Researcher: The target is 6,7-dimethyl-8-ribityllumazine synthase from Gemmatimonas aurantiaca, and the binder is a 74-residue minibinder.

Target sequence: MAEFSGEPRGEGRRIVVVASRFNEGVTVPLAEGAVSALVGKGVAFDNIDVLWVPGAWELPVAVRRALSSERYDAAVAVGAVIRGDTPHFDIVAGETARGLMEASRDFDVPVTLGLLTTDTLEQAEARAGGVHGNKGADAALAALEVLDLFDRALPANDYDEDGE

Starting binder: GLTPEEREEVAITQGILDDLIKQAVRLTLRGAKLRAGGDTDPKSPEAMEIAEAMETVRVKAVAPNNFLLAMAAK

This is the structural model for those sequences.
């Protein structure tokens, strides 16, 4: 029985951060945390793109469009859905998470979840650079760790199409 | 390990880099809001100001980022 694990290594990685503008007092710190984590692990500035969408509902389609461009190795989705903001909380939170999971499965790359779904704004703020850390940073590190795990243990059978 | 002096320099440098990253992320949001508020030519004065500010942040971030990566490798 062999054990494999990845490390959050960013060198050579191309990452898209897709962030919602709704609740930007929370989502801006989430995006900042994600980018800081990526840069801190060696992702070049020019290899990080940040896409802003109106709200969490638009995160899955924006991630899918970004991944279909083949410019990125992984996506980090950041957003906040707070129960008091909308009577549609469960629908938005559930369908957003499901759409992001489907994008990850469809493109076979990490799409990590920096989406906060909380009962209160204070709970979201605590997880966006507050006393409970930064969920956007956690999502970014998870993306890099999974990419590194795949390279080490489960490499795809890809060839350089231009160098063949 | 890092010496006490190296640990202090890392903390100061991390603060500098964190502030530059905040500026960069907020510039991307400014750009998104500019486009959402109306179709702005990428060569408009506002769009060019954002692009110039982003390039300045990118250049300023090179040295502190390289330093922090080097310290992490020790």
């Amino acid at each position: 029985m062999a054990e494999f694990s990845g490390e959050p290594r960013g060198e050579g990685r191309r990452i898209v951060v897709v962030a919602s503008r709704f609740n930007e007092g929370v989502t801006v710190p989430l995006a900042e945390g994600a980018v800081s984590a990526l840069v801190g692990k060696g992702v070049a500035f020019d290899n990080i793109d940040v896409l802003w969408v109106p709200g969490a509902w638009e995160l899955p389609v924006a991630v899918r469009r970004a991944l279909s461009s083949e410019r990125y190795d992984a996506a980090v989705a950041v957003g906040a859905v707070i129960r008091g903001d909308t009577p549609h909380f469960d629908i938005v939170a559930g369908e957003t998470a499901r759409g992001l999971m489907e994008a990850s499965r469809d493109f076979d790359v990490p799409v990590t979840l920096g989406l906060l779904t909380t009962d209160t704004l204070e709970q979201a703020e605590a997880r966006a650079g507050g006393v409970h850390g930064n969920k956007g940073a956690d999502a970014a590190l998870a993306a890099l760790e999974v990419l590194d795990l795949f390279d080490r243990a489960l490499p795809a059978n890809d060839y350089d199409e231009d160098g063949e | 390990g890092l010496t006490p002096e190296e640990r202090e320099e890392v903390a100061i440098t991390q603060g500098i880099l964190d502030d530059l990253i905040k500026q960069a992320v907020r510039l991307t949001l400014r750009g998104a809001k500019l486009r959402a508020g109306g179709d702005t030519d990428p060569k408009s004065p506002e769009a060019m100001e954002i692009a110039e500010a982003m390039e300045t942040v990118r250049v300023k971030a090179v040295a502190p980022n390289n330093f922090l990566l080097a310290m992490a490798a020790k």

What surface does the binder cover?

Modeller: It covers one face of a target helix, running from Glu24 to Val39, the following loop with Phe45, and a strand carrying Val50 and Trp52. Hydrophobic side chains lie alongside charged ones such as Arg21, Glu24 and Glu32. The binder's first helix makes most of the starting contacts, and its second meets the loop. All structures and binding effects here are computed predictions, not measurements.

Researcher: What does N65Q do in the binder's second helix?

Modeller: This swap is predicted to be beneficial. Asn65 only grazes the target's Val39, whereas Gln65 packs against it and hydrogen-bonds to the backbone of target Val39 and Val43. The extra methylene probably brings the amide within reach. Binder Ile21 also gains contact with target Phe45. This candidate becomes the running best.

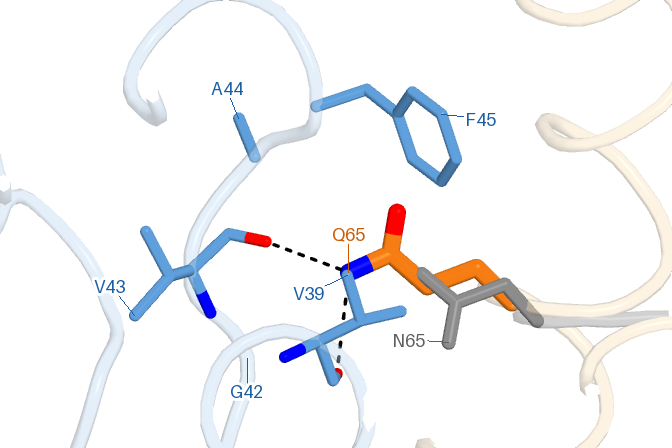
N65Q near target Val39, Val43 and Phe45, with the old side chain gray, the new one orange and target residues blue. These views use one predicted model apiece and draw its polar contacts as dashes; the text follows the consensus of the predictions, so the two can differ.

Researcher: What about L29I, in the first helix?

Modeller: The prediction is neutral. Leu29 rests against the target's Arg21 and Trp52, and isoleucine keeps both while adding Glu24 and Val28. Touching more residues brings no clear advantage, so leucine stays.

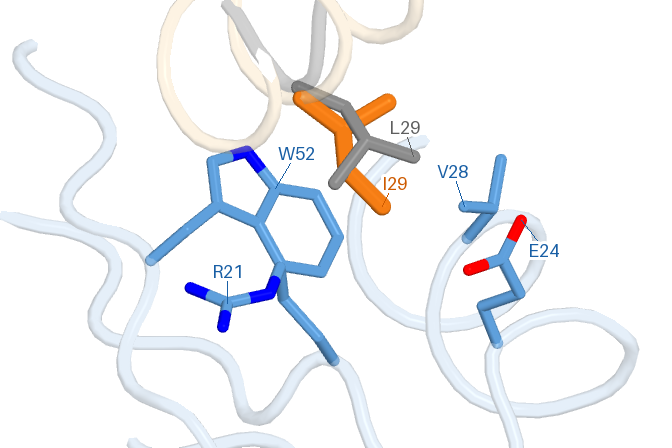
L29I with target Arg21, Glu24, Val28 and Trp52.

Researcher: And K22R, in the same helix?

Modeller: It is also predicted to be neutral. Both lysine and arginine lie against the target's Glu32, and neither forms a salt bridge with it. Charge and contact are preserved, and the running best is unchanged.

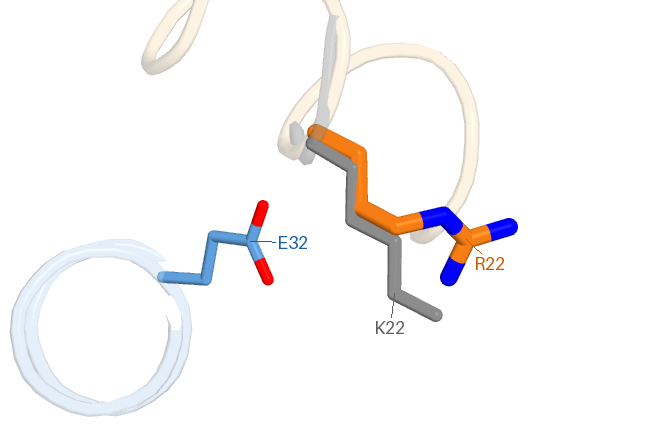
K22R beside target Glu32.

Researcher: How does L69I fare in the second helix?

Modeller: That swap is predicted to be deleterious, and Leu69 stays. Either side chain sits against Gly42 in the target's loop, so the contacts don't explain the loss. Isoleucine branches close to the backbone and may suit this part of the helix less well.

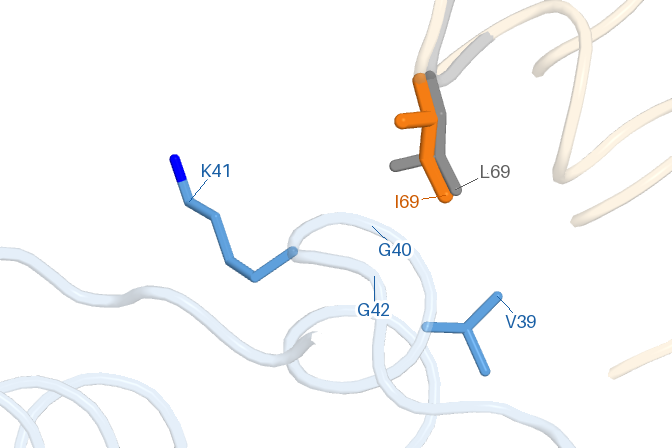
L69I near target Val39, Gly40, Lys41 and Gly42.

Researcher: What happens with L17I in the first helix?

Modeller: It comes out neutral in the prediction. Isoleucine covers the target's Val39 as leucine does, which suggests that either hydrocarbon shape serves here. The running best keeps Leu17.

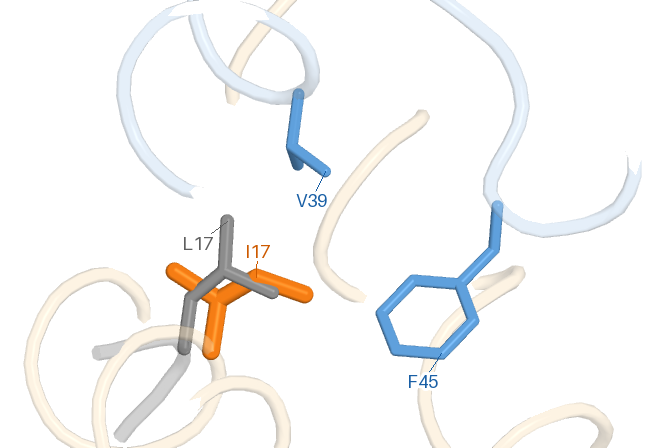
L17I with target Val39 and Phe45.

Researcher: And A36M, further along that helix?

Modeller: The candidate is predicted to be neutral and is set aside. Ala36 only brushes the target's Arg21, and methionine does no more despite its length. The position seems peripheral to the interface.

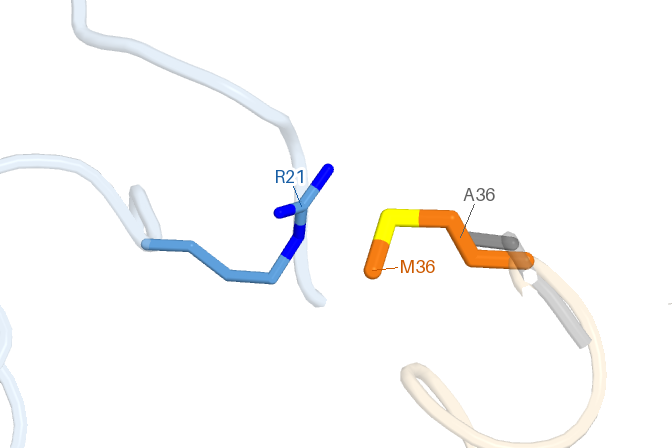
A36M near target Arg21.

Researcher: What does P64A do in the second helix?

Modeller: Here the prediction is beneficial. Neither proline nor alanine makes a lasting contact with the target, but the surroundings change. Binder Arg58 and Val62 now pack against target Phe45, and binder Gln65 adds a hydrogen bond to that residue's backbone. Meanwhile, binder Ile21 leaves Phe45 and binder Leu69 leaves target Gly42.

Proline lacks the backbone NH used in helical hydrogen bonding, so replacing it plausibly lets the helix settle differently against the loop. The running best now carries N65Q+P64A.

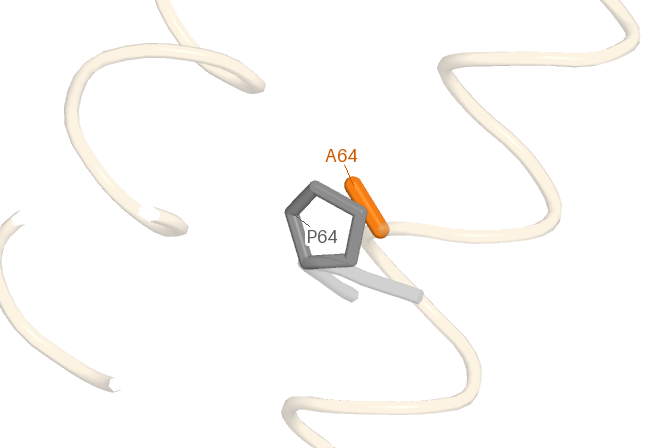
P64A, with no target residue close enough to be drawn.

Researcher: How about A24Y in the first helix?

Modeller: Its effect is predicted to be neutral. Tyrosine meets the target's Phe45, as alanine already does. Elsewhere, binder Val25 loses target Ala31 and binder Arg58 loses its packing against target Asp46. Those shifts may offset anything the ring offers, and Ala24 stays.

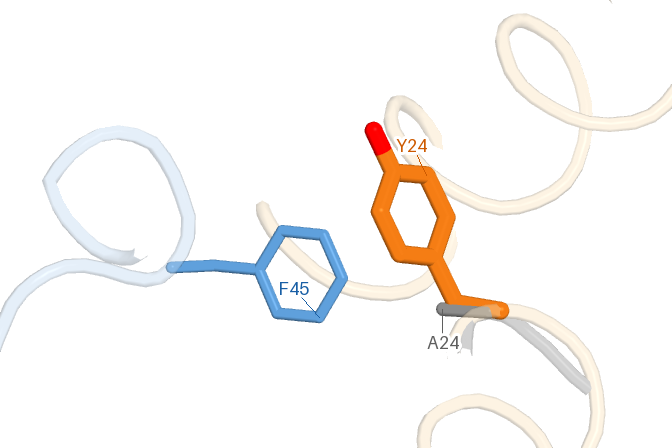
A24Y beside target Phe45.

Researcher: What does Q65N do to the running best?

Modeller: Going back to asparagine is predicted to be deleterious. The backbone hydrogen bonds to target Val39, Val43 and Phe45 disappear, leaving only a glancing contact with Val39, and binder Val62 comes off Phe45. The shorter amide apparently falls short with alanine at binder position 64 too. Gln65 is kept.

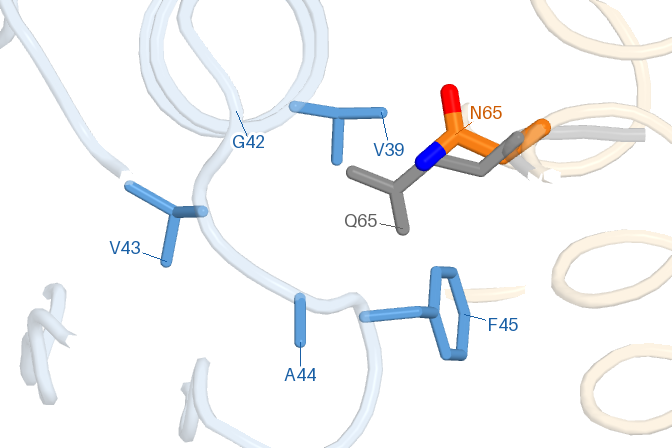
Q65N near target Val39, Val43 and Phe45.

Researcher: And K22R, now that the binder has Ala64?

Modeller: Once again it is predicted to be neutral. Arginine simply takes over lysine's packing against the target's Glu32, so Lys22 remains.

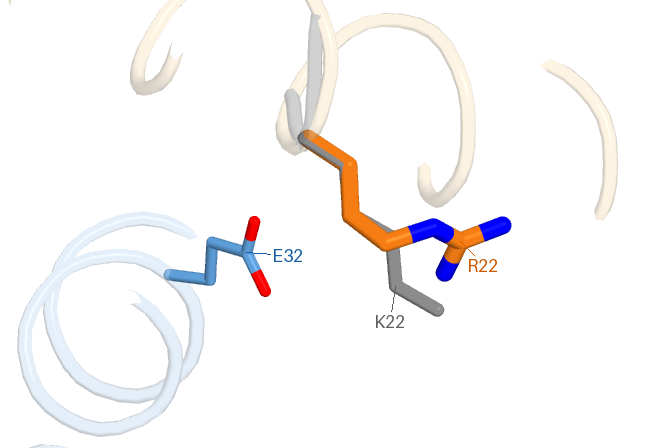
K22R next to target Glu32.

Researcher: What about A61Q in the second helix?

Modeller: This one is predicted to be strongly deleterious, and it is dropped. Ala61 sits against the target's Phe45, but with glutamine the binder has no reliably predicted placement, so its new contacts can't be described. One possible cause is a polar amide pressed into a hydrophobic spot without hydrogen-bond partners.

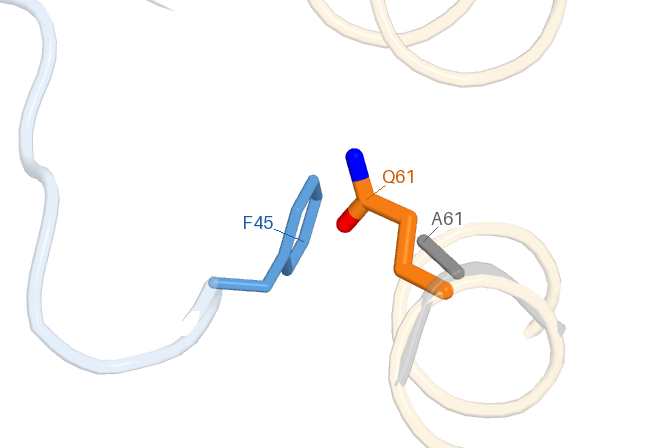
A61Q beside target Phe45, with the variant laid onto the earlier design's pose.

Researcher: How does L29F compare?

Modeller: The predicted result is neutral. Phenylalanine keeps leucine's contacts with target Arg21 and Trp52 and extends to Glu24 and Val28, while binder Lys33 loses its salt bridge to Glu24. The site appears to accept several hydrophobic shapes without favoring one. Leu29 stays.

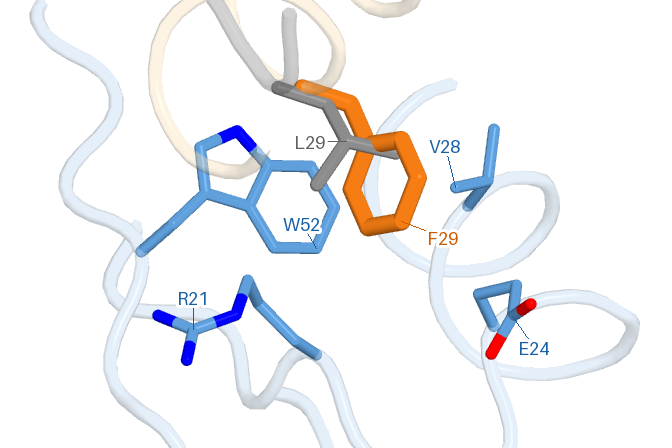
L29F with target Arg21, Glu24, Val28 and Trp52.

Researcher: And V62I in the second helix?

Modeller: It is predicted to be neutral. Val62 packs against the target's Phe45, whereas isoleucine only skims Phe45 and Asp46. The looser contact has little apparent cost, but the running best retains valine.

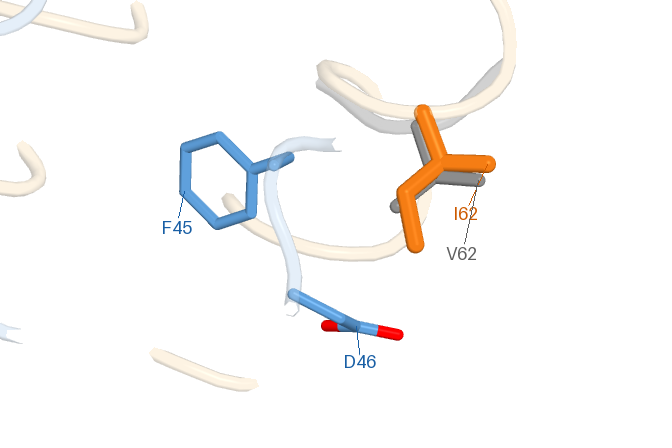
V62I near target Phe45 and Asp46.

Researcher: What does V25H do in the first helix?

Modeller: A strongly deleterious effect is predicted. Val25 nestles among Ala31, Glu32 and Val35 on the target helix, while histidine contacts target Val28 and Trp52 instead. Binder Ile21 loses target Val39, binder Ala24 loses target Phe45, and the salt bridge from binder Arg26 to target Glu32 breaks. A hydrogen bond gained between binder Asp18 and target Ser36 doesn't compensate.

The larger, polar ring probably cannot fit where valine does and displaces the helix. Val25 is kept.

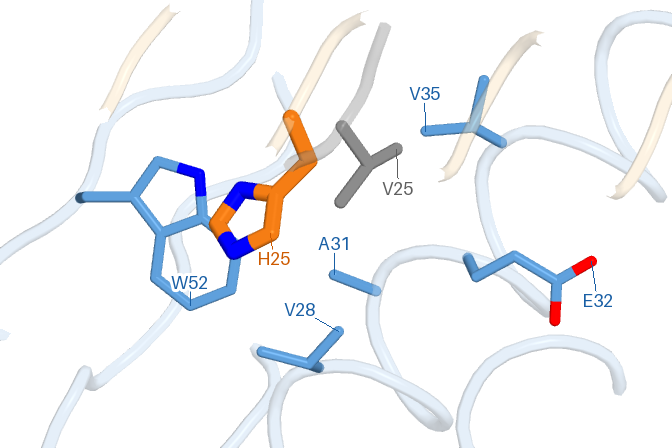
V25H among target Val28, Ala31, Glu32, Val35 and Trp52.

Researcher: What about T28I, a turn further on?

Modeller: That candidate is predicted to be neutral. Thr28 packs against the target's Val50 and hydrogen-bonds to its Trp52. Isoleucine gives up the bond and packs against both, while binder Arg26 gains target Val28 and binder Met54 gains target Phe45. The added packing may balance the lost bond. Threonine stays.

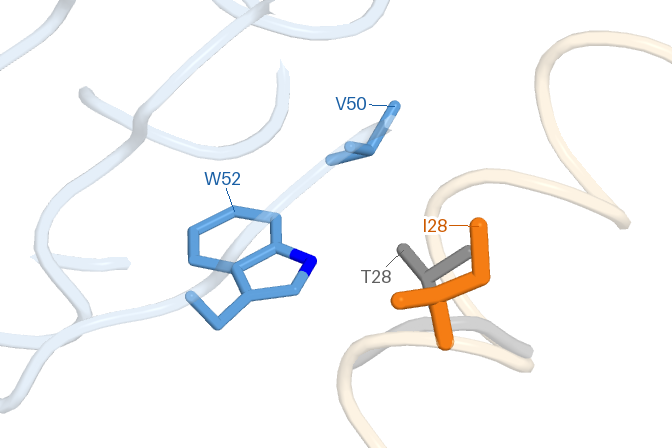
T28I with target Val50 and Trp52.

Researcher: And R26K in the same helix?

Modeller: Neutral is the prediction here too. Arg26 forms a salt bridge with the target's Glu32, whereas lysine lies against target Val28. The bridge seems dispensable, perhaps because water competes for such charges. The running best keeps arginine.

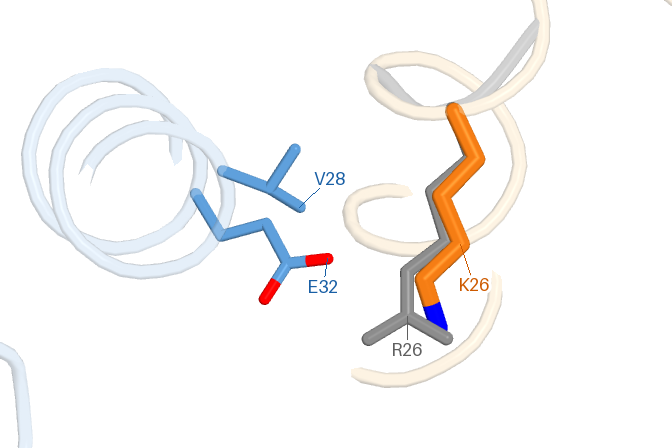
R26K near target Val28 and Glu32.

Researcher: How does A61I fare?

Modeller: It is predicted to be neutral, so Ala61 remains. Isoleucine keeps the contact with target Phe45, although binder Val62 loses that ring and binder Arg58 no longer packs against target Asp46. Since a larger hydrocarbon is tolerated, glutamine's trouble here more likely comes from polarity or shape than from size alone.

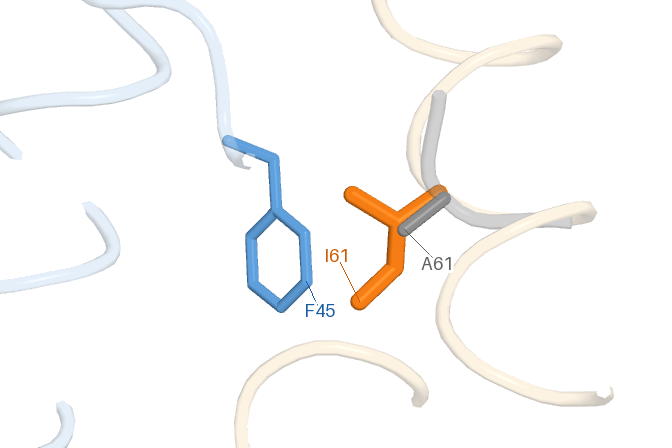
A61I beside target Phe45.

Researcher: What happens with L17H?

Modeller: The swap is predicted to be strongly deleterious, and leucine stays. Histidine still touches the target's Val39, and binder Ile21 even regains target Phe45, so the contacts don't account for the drop. With leucine and isoleucine performing alike, a reasonable inference is that this spot prefers an aliphatic side chain to a polar ring.

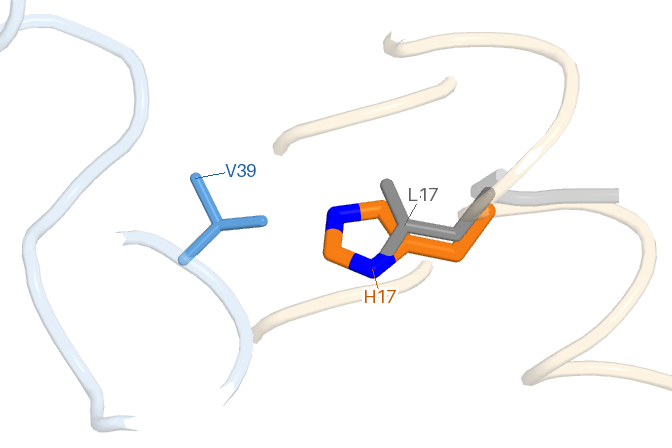
L17H beside target Val39.

Researcher: And Q65R?

Modeller: Arginine is predicted to be deleterious there. It hydrogen-bonds to the backbone of target Gly42 and packs against target Ala44, giving up glutamine's bonds to Val39, Val43 and Phe45. Binder Leu17 also loses target Val39, and binder Val62 loses target Phe45. Glutamine's amide can both donate and accept hydrogen bonds, and its length seems to suit this loop better than that of asparagine or arginine. Gln65 stays.

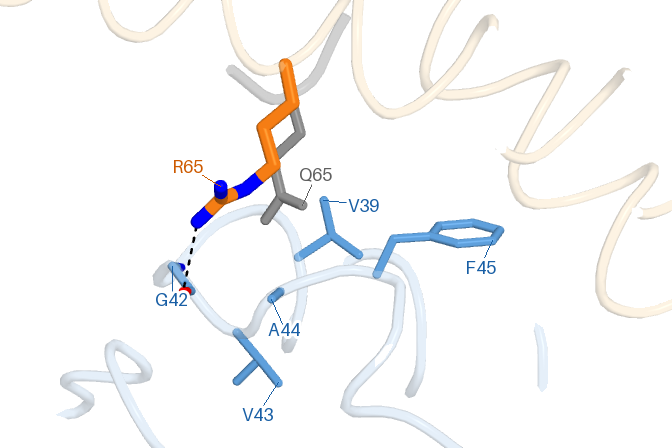
Q65R near target Val39, Gly42, Val43, Ala44 and Phe45.

Researcher: Which design is best overall?

Modeller: The one carrying N65Q+P64A. It is predicted to be far better than the start, and its interface is modelled with confidence.

Final binder: GLTPEEREEVAITQGILDDLIKQAVRLTLRGAKLRAGGDTDPKSPEAMEIAEAMETVRVKAVAAQNFLLAMAAK

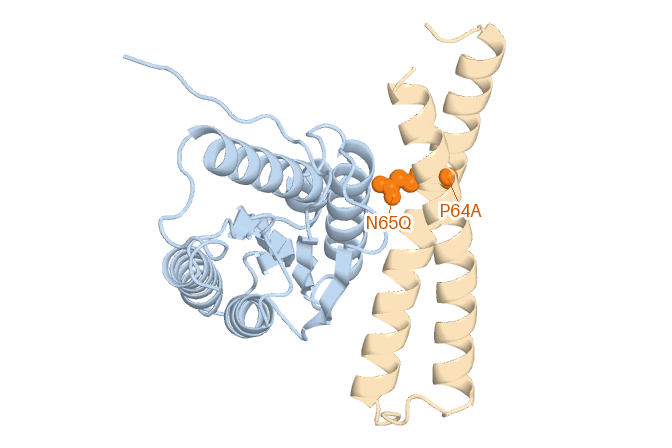
The final complex, with the target pale blue, the binder pale orange and the side chains changed by N65Q+P64A as orange spheres.

Researcher: What does this target want from a binder?

Modeller: The predictions favor hydrophobic packing along the target helix, joined to hydrogen bonding with the loop's backbone. On the binder's first helix, that means leucine or isoleucine at 17 against target Val39, and compact Val25 against target Ala31, Glu32 and Val35. Binder Ile21 covers target Val35, Ser36 and Val39, though no candidate varies it.

On the second helix, they favor glutamine at 65 to reach the loop's backbone, alanine over proline at 64, and a nonpolar residue at 61 against target Phe45. Leucine is preferred to isoleucine at 69, for reasons the contacts leave open.

Binder positions 22, 24, 26, 28, 29, 36 and 62 tolerate the swaps tried, but extra bulk or contacts there bring no clear predicted gain. The choices to avoid are histidine at 17 or 25 and glutamine at 61, which carry the largest predicted penalties, along with asparagine or arginine at 65.